# Substitutions in an antibody Fv modelled against a YdhG-like protein

The target is a YdhG-like domain-containing protein from Bacteroidota, possibly a single domain of it. The site consists mostly of loops and strands, with a few helical residues.

Target sequence: MSKSTDSNSIAIDKYLESLPEQQRIALEKLRQTIKEIVPEAQEVISYQMPAYKYHGMLVGFAAFKNHCSFFPWNSKTVEQFKEELKDFSLSKGTIRFTPEKPIPEALLKKIIEARMNDNLSKSKNS

Starting Fv: VH: QVHLQQSGAELLRPGTSVKMSCKASGYTFTDYKIGWTKQRPGHGLEWIGDIIIEIDIKNYNEKFKGKATLTADKSSSTAYMQFSSLTSEDSAIYYCARGPPYVDDEDRGSYWGQGTSVTVSS VL: DIILTQDELSNPVTSGESVSISCRSSKSLDDPNGEIELNWFLQRPGQSPQLLIYLVSNRASGVSDRFSGSGSGTDFTLEISRVKAEDVGVYYCQQTTETPATFGGGTKLEIK

This is the structural model for those sequences.
């Protein structure tokens, strides 16, 4: 049994439990959605934030003082979904949301699948 | 062209602190990480830490936690590293470097400043 | 921390020869869910380090095709064909798979 894999998931548990209630609930739901879409993904802590590896860095999330962020880690992906994300605050690799206005699960699935495909195509050439 | 200009050489006494700068140009400052590396004469390279400029998240080598403090000023496109409680072991050349983009699969080049020489006199 | 060990070159290199530089990791850098983050740098005398190879085998922009990298697990190699005077310096491998990022001790290339 890998202690490091269990340790990362425990670290994410602790990260989430330290958050104000609304953010914790929102990010727990996001965590579950990611696990349902990509059960093969490995949970890790990267830059002190929850993150997921699937043939490379896949996605991550974090809570900040006044918002939450979802990180596809890729500017091409954020640009690809720009119209569907028009009501959210964006930067090149970041989608900002709040517990009151979460990213719709259907849209999350599309974004995560796009990132899975990107990672698979790159690993195929290594 | 990507360029990182570091502050000038420092001659300091033990127990003091120093803050060195790294001014970036030729690219969008907030799109990349800035990392810091120590090189003592006749020794190899030792990673100190890095900072994701856009979201102000720092990641430190445990060896340098409490010793190094990384900051950045987005308006001046300048990253800073402060060292505290200087000893002779801190005499080294310190490099800043632009790492790969934290959010993209674009230019994965690594561009280094010219280095800041720090000498801590006994 | 992951320790990277680089051997010294046993003999000075003659211009035009090929040379192999090794880098051995104390721990496998293989990542079933990621790429192997092993990079190579050259530091020429009096200069800052320059990235040559990233992710084991990819040449950085502007780097001569005389440089190639390979390896997996714990063993990595930088190959330099037709060595030139401009290749003189210290070569460092670096891993960024785990924090802290670490460098090898360096391998000095000298030409007779």
């Amino acid at each position: 049994m890998s202690k490091s894999t269990d340790s990362n998931s425990i670290a994410i548990d602790k990260y989430l439990e330290s958050l104000p209630e609304q953010q914790r609930i929102a990010l727990e739901k996001l965590r579950q959605t990611i696990k349902e879409i990509v059960p093969e993904a490995q949970e890790v802590i990267s830059y002190q934030m929850p993150a997921y590896k699937y043939h490379g860095m896949l996605v991550g999330f974090a809570a900040f003082k006044n918002h939450c962020s979802f990180f596809p880690w890729n500017s091409k992906t954020v640009e690809q979904f720009k119209e569907e994300l028009k009501d959210f605050s964006l930067s090149k690799g970041t989608i900002r949301f709040t517990p009151e206005k979460p990213i719709p699960e259907a849209l999350l699935k599309k974004i995560i699948e796009a990132r899975m495909n990107d990672n698979l195509s790159k690993s195929k050439n290594s | 062209q990507v360029h990182l200009q570091q502050s000038g050489a420092e001659l300091l006494r033990p127990g003091t602190s120093v803050k060195m700068s790294c001014k970036a140009s030729g690219y969008t400052f907030t799109d990349y990480k800035i990392g810091w590396t120590k090189q003592r004469p006749g020794h190899g390279l030792e990673w100190i830490g890095d900072i994701i400029i856009e979201i102000d998240i720092k990641n430190y080598n445990e060896k340098f936690k409490g010793k190094a403090t990384l900051t950045a000023d987005k308006s001046s496109s300048t990253a800073y590293m402060q060292f505290s409680s200087l000893t002779s072991e801190d005499s080294a050349i310190y490099y800043c470097a632009r790492g790969p983009p934290y959010v993209d699969d674009e230019d994965r080049g690594s561009y280094w400043g010219q280095g800041t020489s720090v000498t801590v006199s006994s | 921390d992951i320790i990277l060990t680089q051997d010294e070159l046993s003999n000075p290199v003659t211009s035009g020869e090929s040379v192999s530089i090794s880098c051995r990791s104390s721990k496998s850098l293989d990542d079933p869910n990621g790429e192997i983050e092993l990079n190579w740098f050259l530091q020429r005398p009096g200069q800052s380090p320059q990235l040559l190879i990233y992710l084991v085998s990819n040449r950085a922009s502007g780097v001569s095709d005389r440089f190639s990298g390979s390896g997996s697990g714990t063993d990595f190699t930088l190959e330099i064909s037709r060595v030139k005077a401009e290749d003189v310096g210290v070569y460092y491998c670096q891993q960024t798979t785990e924090t802290p990022a670490t460098f090898g001790g360096g391998t000095k290339l000298e030409i007779k």

All structures and outcomes here are computational predictions, untested by experiment. Numbering runs sequentially along each chain. Binder residues are labelled VH or VL, and unlabelled residues are the target's. Each variant is built on and compared with the reference, the best design so far.

## CDR-H3 and the CDR1 loops

The first variant changes V to S at VH position 103 and D to I at VH 104, both in CDR-H3. All told, it is predicted to bind more weakly. In the starting design, VH V103 rests against K92 and G93, while VH D104 grazes the W73–S75 stretch and K92. The variant cannot be placed reliably, so no new contacts explain the loss.

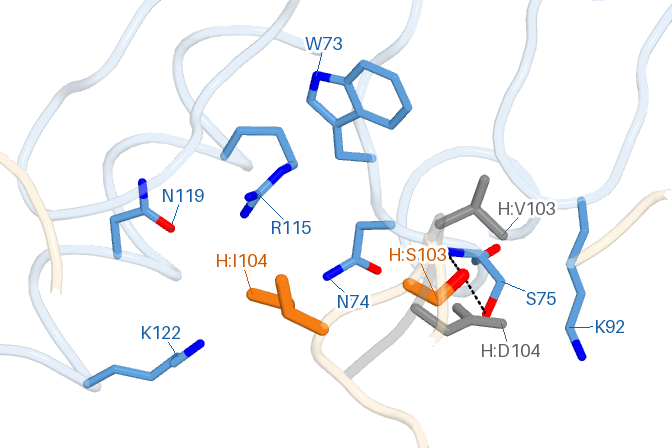
V to S at VH 103 and D to I at VH 104 near W73, N74, S75 and K92, with old side chains gray, new ones orange and target residues blue. Dashes in these pictures mark polar contacts in a single prediction; only those that persist from model to model count as bonds in the text.

Changing P to F at VH 101 and N to E at VL 33 yields a binder expected to grip far more firmly. The proline has no lasting contact, whereas VH F101 packs against Y47 and W73, plausibly a good aromatic match. VH V103 leaves K92, gaining M57 and a backbone hydrogen bond with W73. In CDR-L1, VL E33 gives up Q42 but retains K53, H55 and G56. Both substitutions enter the reference, their individual contributions unresolved.

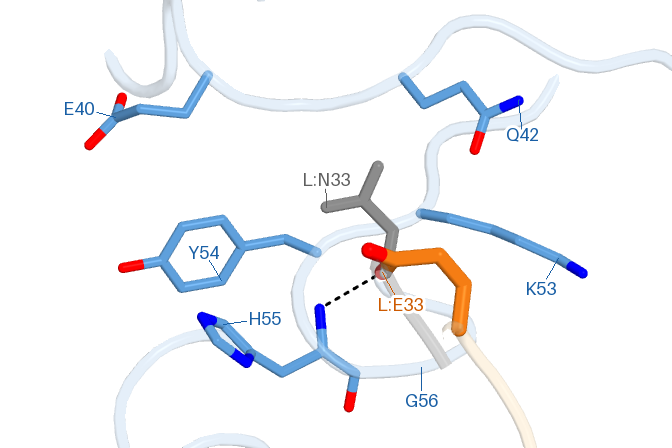
N to E at VL 33, with Q42, K53, H55 and G56.

The next variant combines Y to A at VH 32, I to H at VH 57 and Y to K at VH 102. Its predicted binding is far inferior, and no dependable pose emerges. In the reference, VH Y32 only brushes K92, but VH I57 lies against Q48 and M49, and VH Y102 contacts W73, K92 and G93 while hydrogen bonding to T94. Losing either of these better-engaged side chains could be costly.

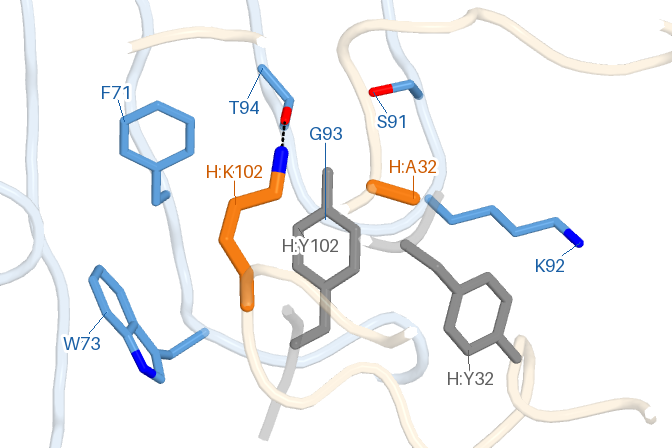
Y to K at VH 102 and Y to A at VH 32, with W73, K92, G93 and T94.

With K to V at VH 33 and E to M at VL 33, recognition is predicted to improve. VH 33, in CDR-H1, skims Y47 before and after. VL M33 keeps K53, adds packing on Q42 and Y54, and forms backbone hydrogen bonds along Y54–G56. A flexible, uncharged side chain may suit this strand-to-loop junction. Both substitutions are carried forward.

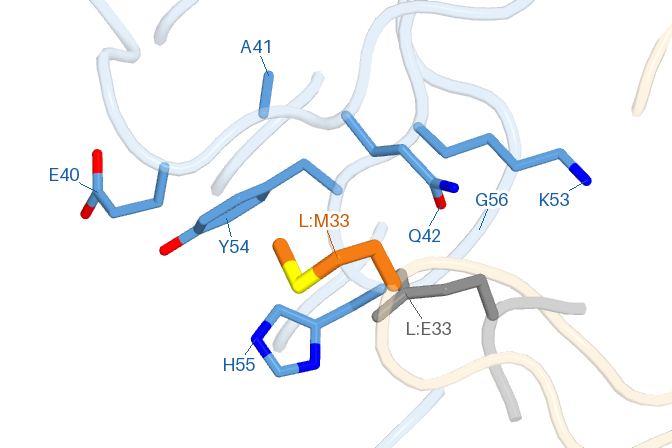
E to M at VL 33, with Q42, K53, Y54, H55 and G56.

## CDR-H2 and the surrounding loops

In the computational screen, E to N at VH 54 with I to V at VH 57 weakens predicted binding. VH E54 hydrogen bonds to S91 and forms a salt bridge with R96; the shorter, neutral asparagine merely grazes T94. VH V57 loses the packing on Q48 and M49, only brushing Y47 and F64. Both CDR-H2 positions may need the longer reach.

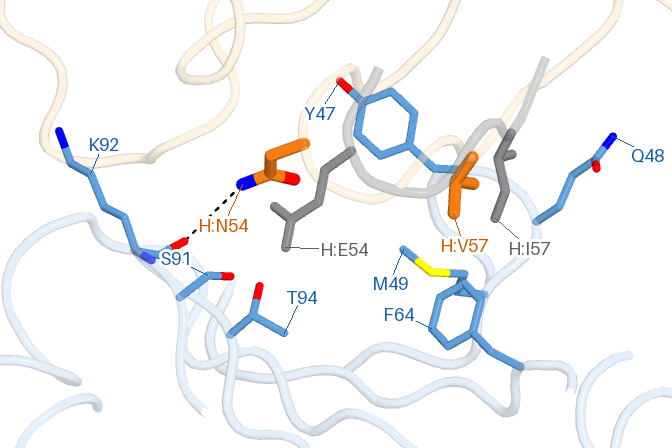
I to V at VH 57 and E to N at VH 54, with Y47, Q48, M49, F64, S91 and T94.

Another variant changes K to H at VH 58, N to H at VH 59 and M to I at VL 33. Overall, its modelled binding is much weaker. The backbone bond from VH 58 to Q48 survives, but VH H59 keeps only Y47, losing asparagine's hydrogen bond to Q48. VL I33 retains just K53 and G56, perhaps because a branched side chain cannot lie as methionine does.

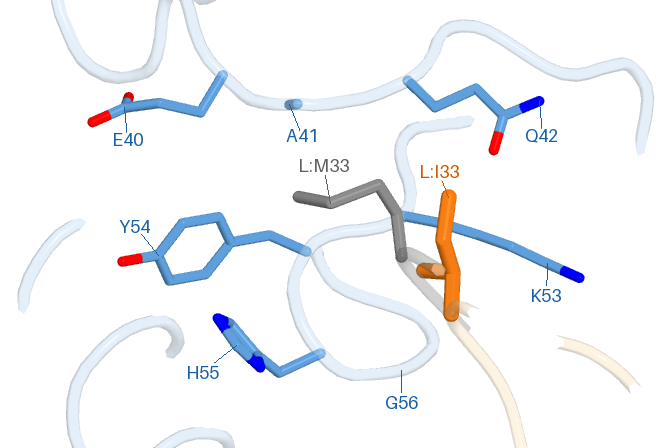
M to I at VL 33, with Q42, K53, Y54, H55 and G56.

Together, D to Y at VH 31, V to T at VH 103 and D to W at VH 104 give a far looser predicted grip. VH 31 still contacts K92. VH T103 abandons M57, W73 and N74 for K92. Tryptophan at VH 104 only grazes W73, whereas the aspartate hydrogen bonds to S75 and the S75–K76 backbone. Those helical residues probably favor a small acceptor.

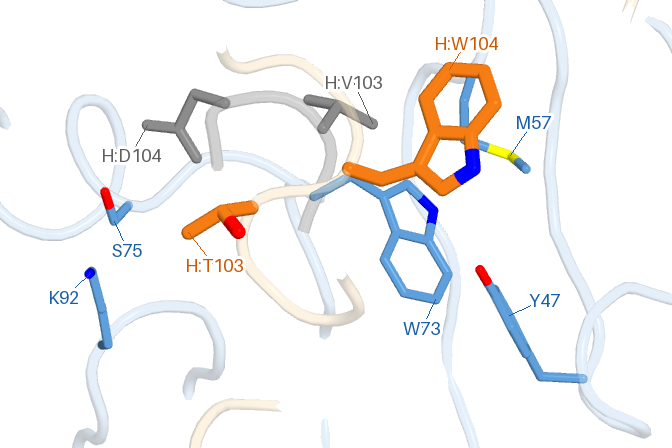
D to W at VH 104 and V to T at VH 103 near M57, W73, S75 and K92, with the old binder superimposed on the new pose.

For target binding, D to S at VH 31 with M to K at VL 33 is predicted to be inferior to the reference. VH S31 largely withdraws from K92. VL K33 keeps Q42, K53, H55 and G56 and reaches the E40 backbone, but loses Y54. Its positive charge beside K53 may also be unfavorable.

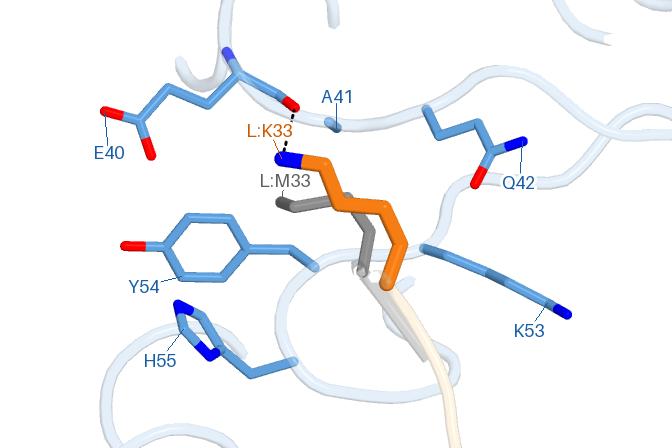
M to K at VL 33, with E40, Q42, K53, Y54 and H55.

## The interface rim and the M49 patch

Should D to L at VH 105 and E to K at VL 35 be made, recognition is expected to deteriorate sharply. Neither original residue has a persistent contact in the reference, nor does VH L105. VL K35 grazes H55, G56 and K122. CDR-H3 loses packing on Y47, W73 and M57. Removing acids near a lysine-bearing surface may be responsible, though the direct contacts explain little.

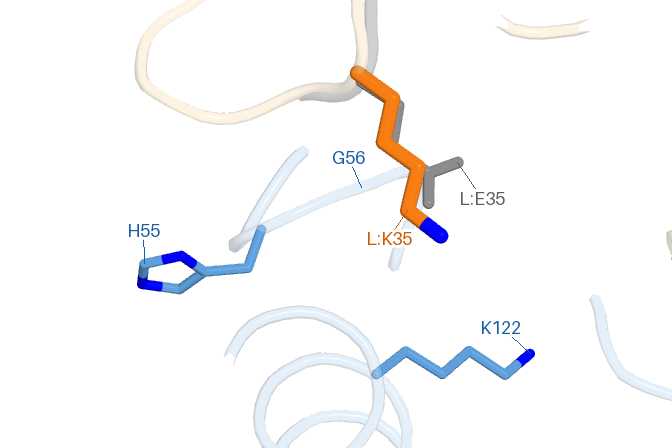
E to K at VL 35, with H55, G56 and K122.

The model predicts much weaker binding for I to W at VH 55 with D to W at VH 105. VH W55 adds F71 to isoleucine's contacts with M49 and F64, and VH 105 gains a backbone bond with W73. However, VH F101 leaves Y47 and W73, and VH E54 loses S91. The added bulk may displace these neighbors.

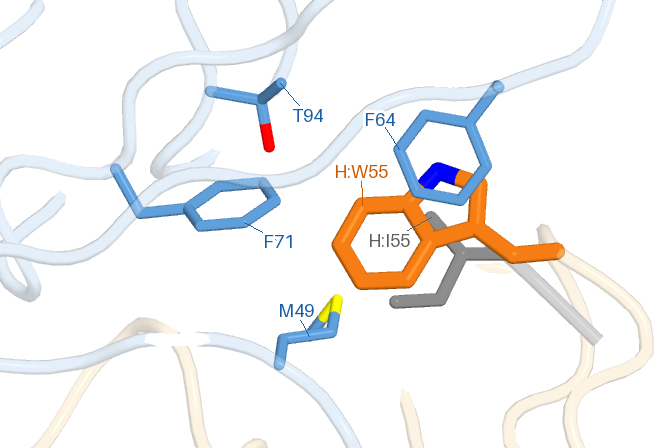
I to W at VH 55, with M49, F64, F71 and T94.

## CDR-H3 and its neighbors

A further variant changes Y to E at VH 32, Y to H at VH 102 and V to I at VH 103. Taken together, these are predicted to weaken binding greatly. VH 32 remains marginal to K92. VH H102 keeps K92 and G93 but loses W73 and T94, and VH I103 holds W73 without M57 or N74. Even conservative replacements appear to disturb this fit.

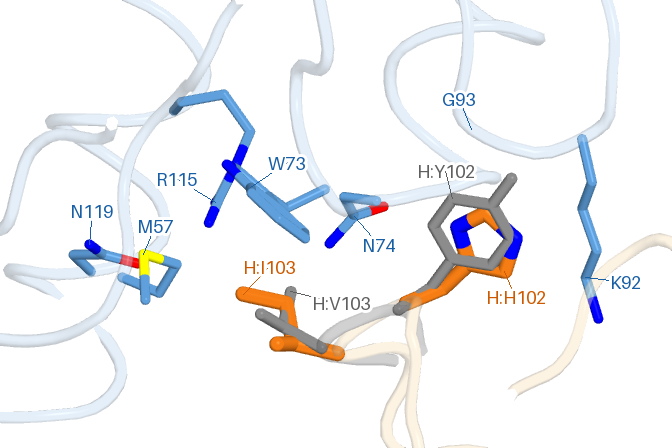
V to I at VH 103 and Y to H at VH 102, with M57, W73, N74, K92 and G93.

Changing V to S at VH 103 and D to L at VH 104 yields a less firm modelled grip. Serine only brushes W73 and S75, losing valine's packing and backbone bond. Leucine grazes M57 and W73 and cannot replace aspartate's side-chain hydrogen bonds. A new salt bridge from VH E106 to K92 apparently does not compensate.

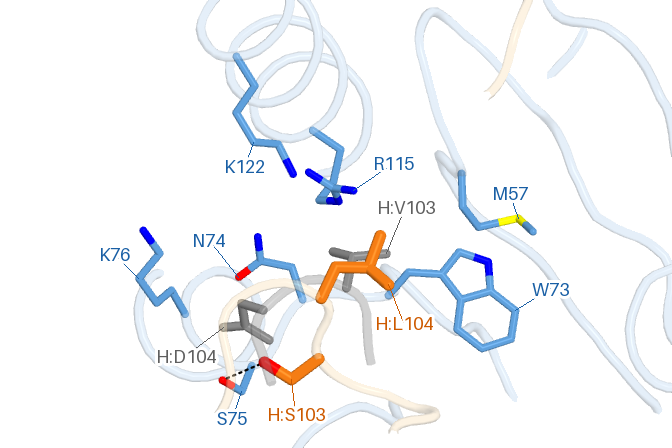
D to L at VH 104 and V to S at VH 103, with M57, W73, N74, S75 and K76.

I to V at VH 52, I to L at VH 55 and S to I at VH 110 make a binder predicted to be superior to the reference. VH V52 keeps Y47, which VH V33 now also packs against. VH L55 adds F71 to M49 and F64, as tryptophan does, but with less bulk, which may spare neighboring contacts. VH 110 has no stable contact either way. All three join the reference as a set.

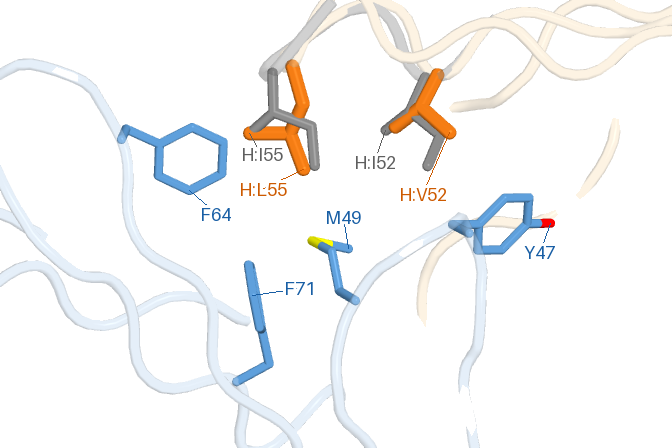
I to L at VH 55 and I to V at VH 52, with Y47, M49, F64 and F71.

With Y to R at VH 102, D to I at VL 31 and G to E at VL 34, predicted recognition deteriorates greatly. VH R102 retains W73, K92 and G93 but not the T94 hydrogen bond. VL I31 forfeits the salt bridge to K53, although VL E34 forms one where glycine made only glancing contact. Lost packing by VH V33, VH F101 and VH V103 suggests wider disruption.

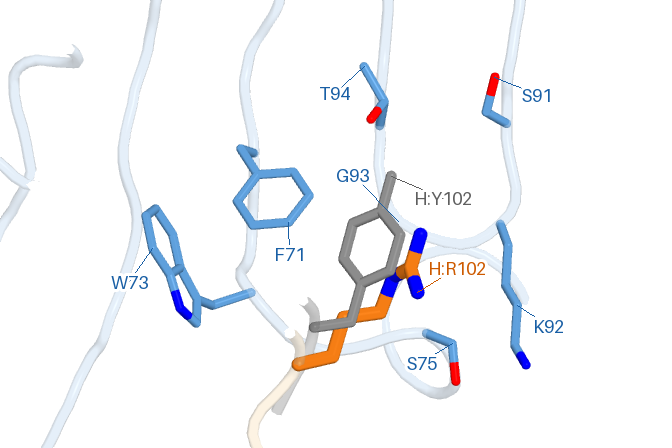
Y to R at VH 102, with W73, K92, G93 and T94.

In the screen, N to F at VH 59 with Y to H at VH 102 is predicted to weaken binding substantially. VH F59 trades the Q48 hydrogen bond for packing on Y47, which VH V33 loses. VH H102 preserves tyrosine's packing but bonds to the K92 backbone instead of T94, perhaps for lack of reach.

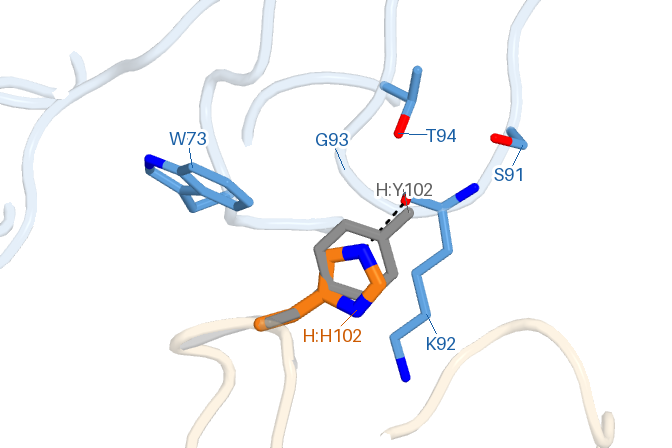
Y to H at VH 102, with W73, K92, G93 and T94.

## What the predictions favor at this site

The best design carries VH V33, V52, L55, F101 and I110 with VL M33. It has a confidently modelled interface and is predicted to bind far better than the starting Fv.

Final Fv: VH: QVHLQQSGAELLRPGTSVKMSCKASGYTFTDYVIGWTKQRPGHGLEWIGDIVIELDIKNYNEKFKGKATLTADKSSSTAYMQFSSLTSEDSAIYYCARGPFYVDDEDRGIYWGQGTSVTVSS VL: DIILTQDELSNPVTSGESVSISCRSSKSLDDPMGEIELNWFLQRPGQSPQLLIYLVSNRASGVSDRFSGSGSGTDFTLEISRVKAEDVGVYYCQQTTETPATFGGGTKLEIK

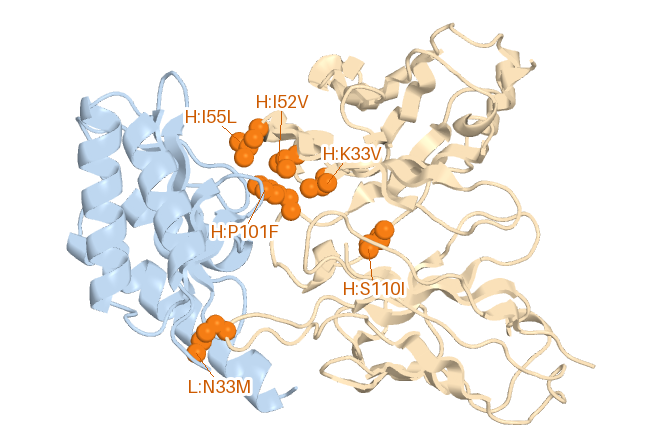
The final complex, with the target pale blue, the binder pale orange and side chains differing from the start as orange spheres.

Because substitutions come in groups, preferences at single positions remain inferences. The predictions favor an aromatic at VH 101 against Y47, M49 and W73, tyrosine at VH 102 reaching T94, valine at VH 103 beside M57 and W73, and aspartate at VH 104 bonding to S75. Moderate aliphatic side chains at VH 33, 52, 55 and 57 cover Y47, M49, F64 and F71, while VH N59 hydrogen bonds to Q48. Methionine suits VL 33, along Q42 and K53–G56.

Acids are favored around this core: VH E54 for R96, VH D105 for K122, VH D107 for K92 and VL D31 for K53. The changes to avoid are removing rim acids, placing lysine in CDR-L1, introducing tryptophan at VH 55, 104 or 105, and trading the hydrogen bonds to Q48, S75 or T94 for packing alone.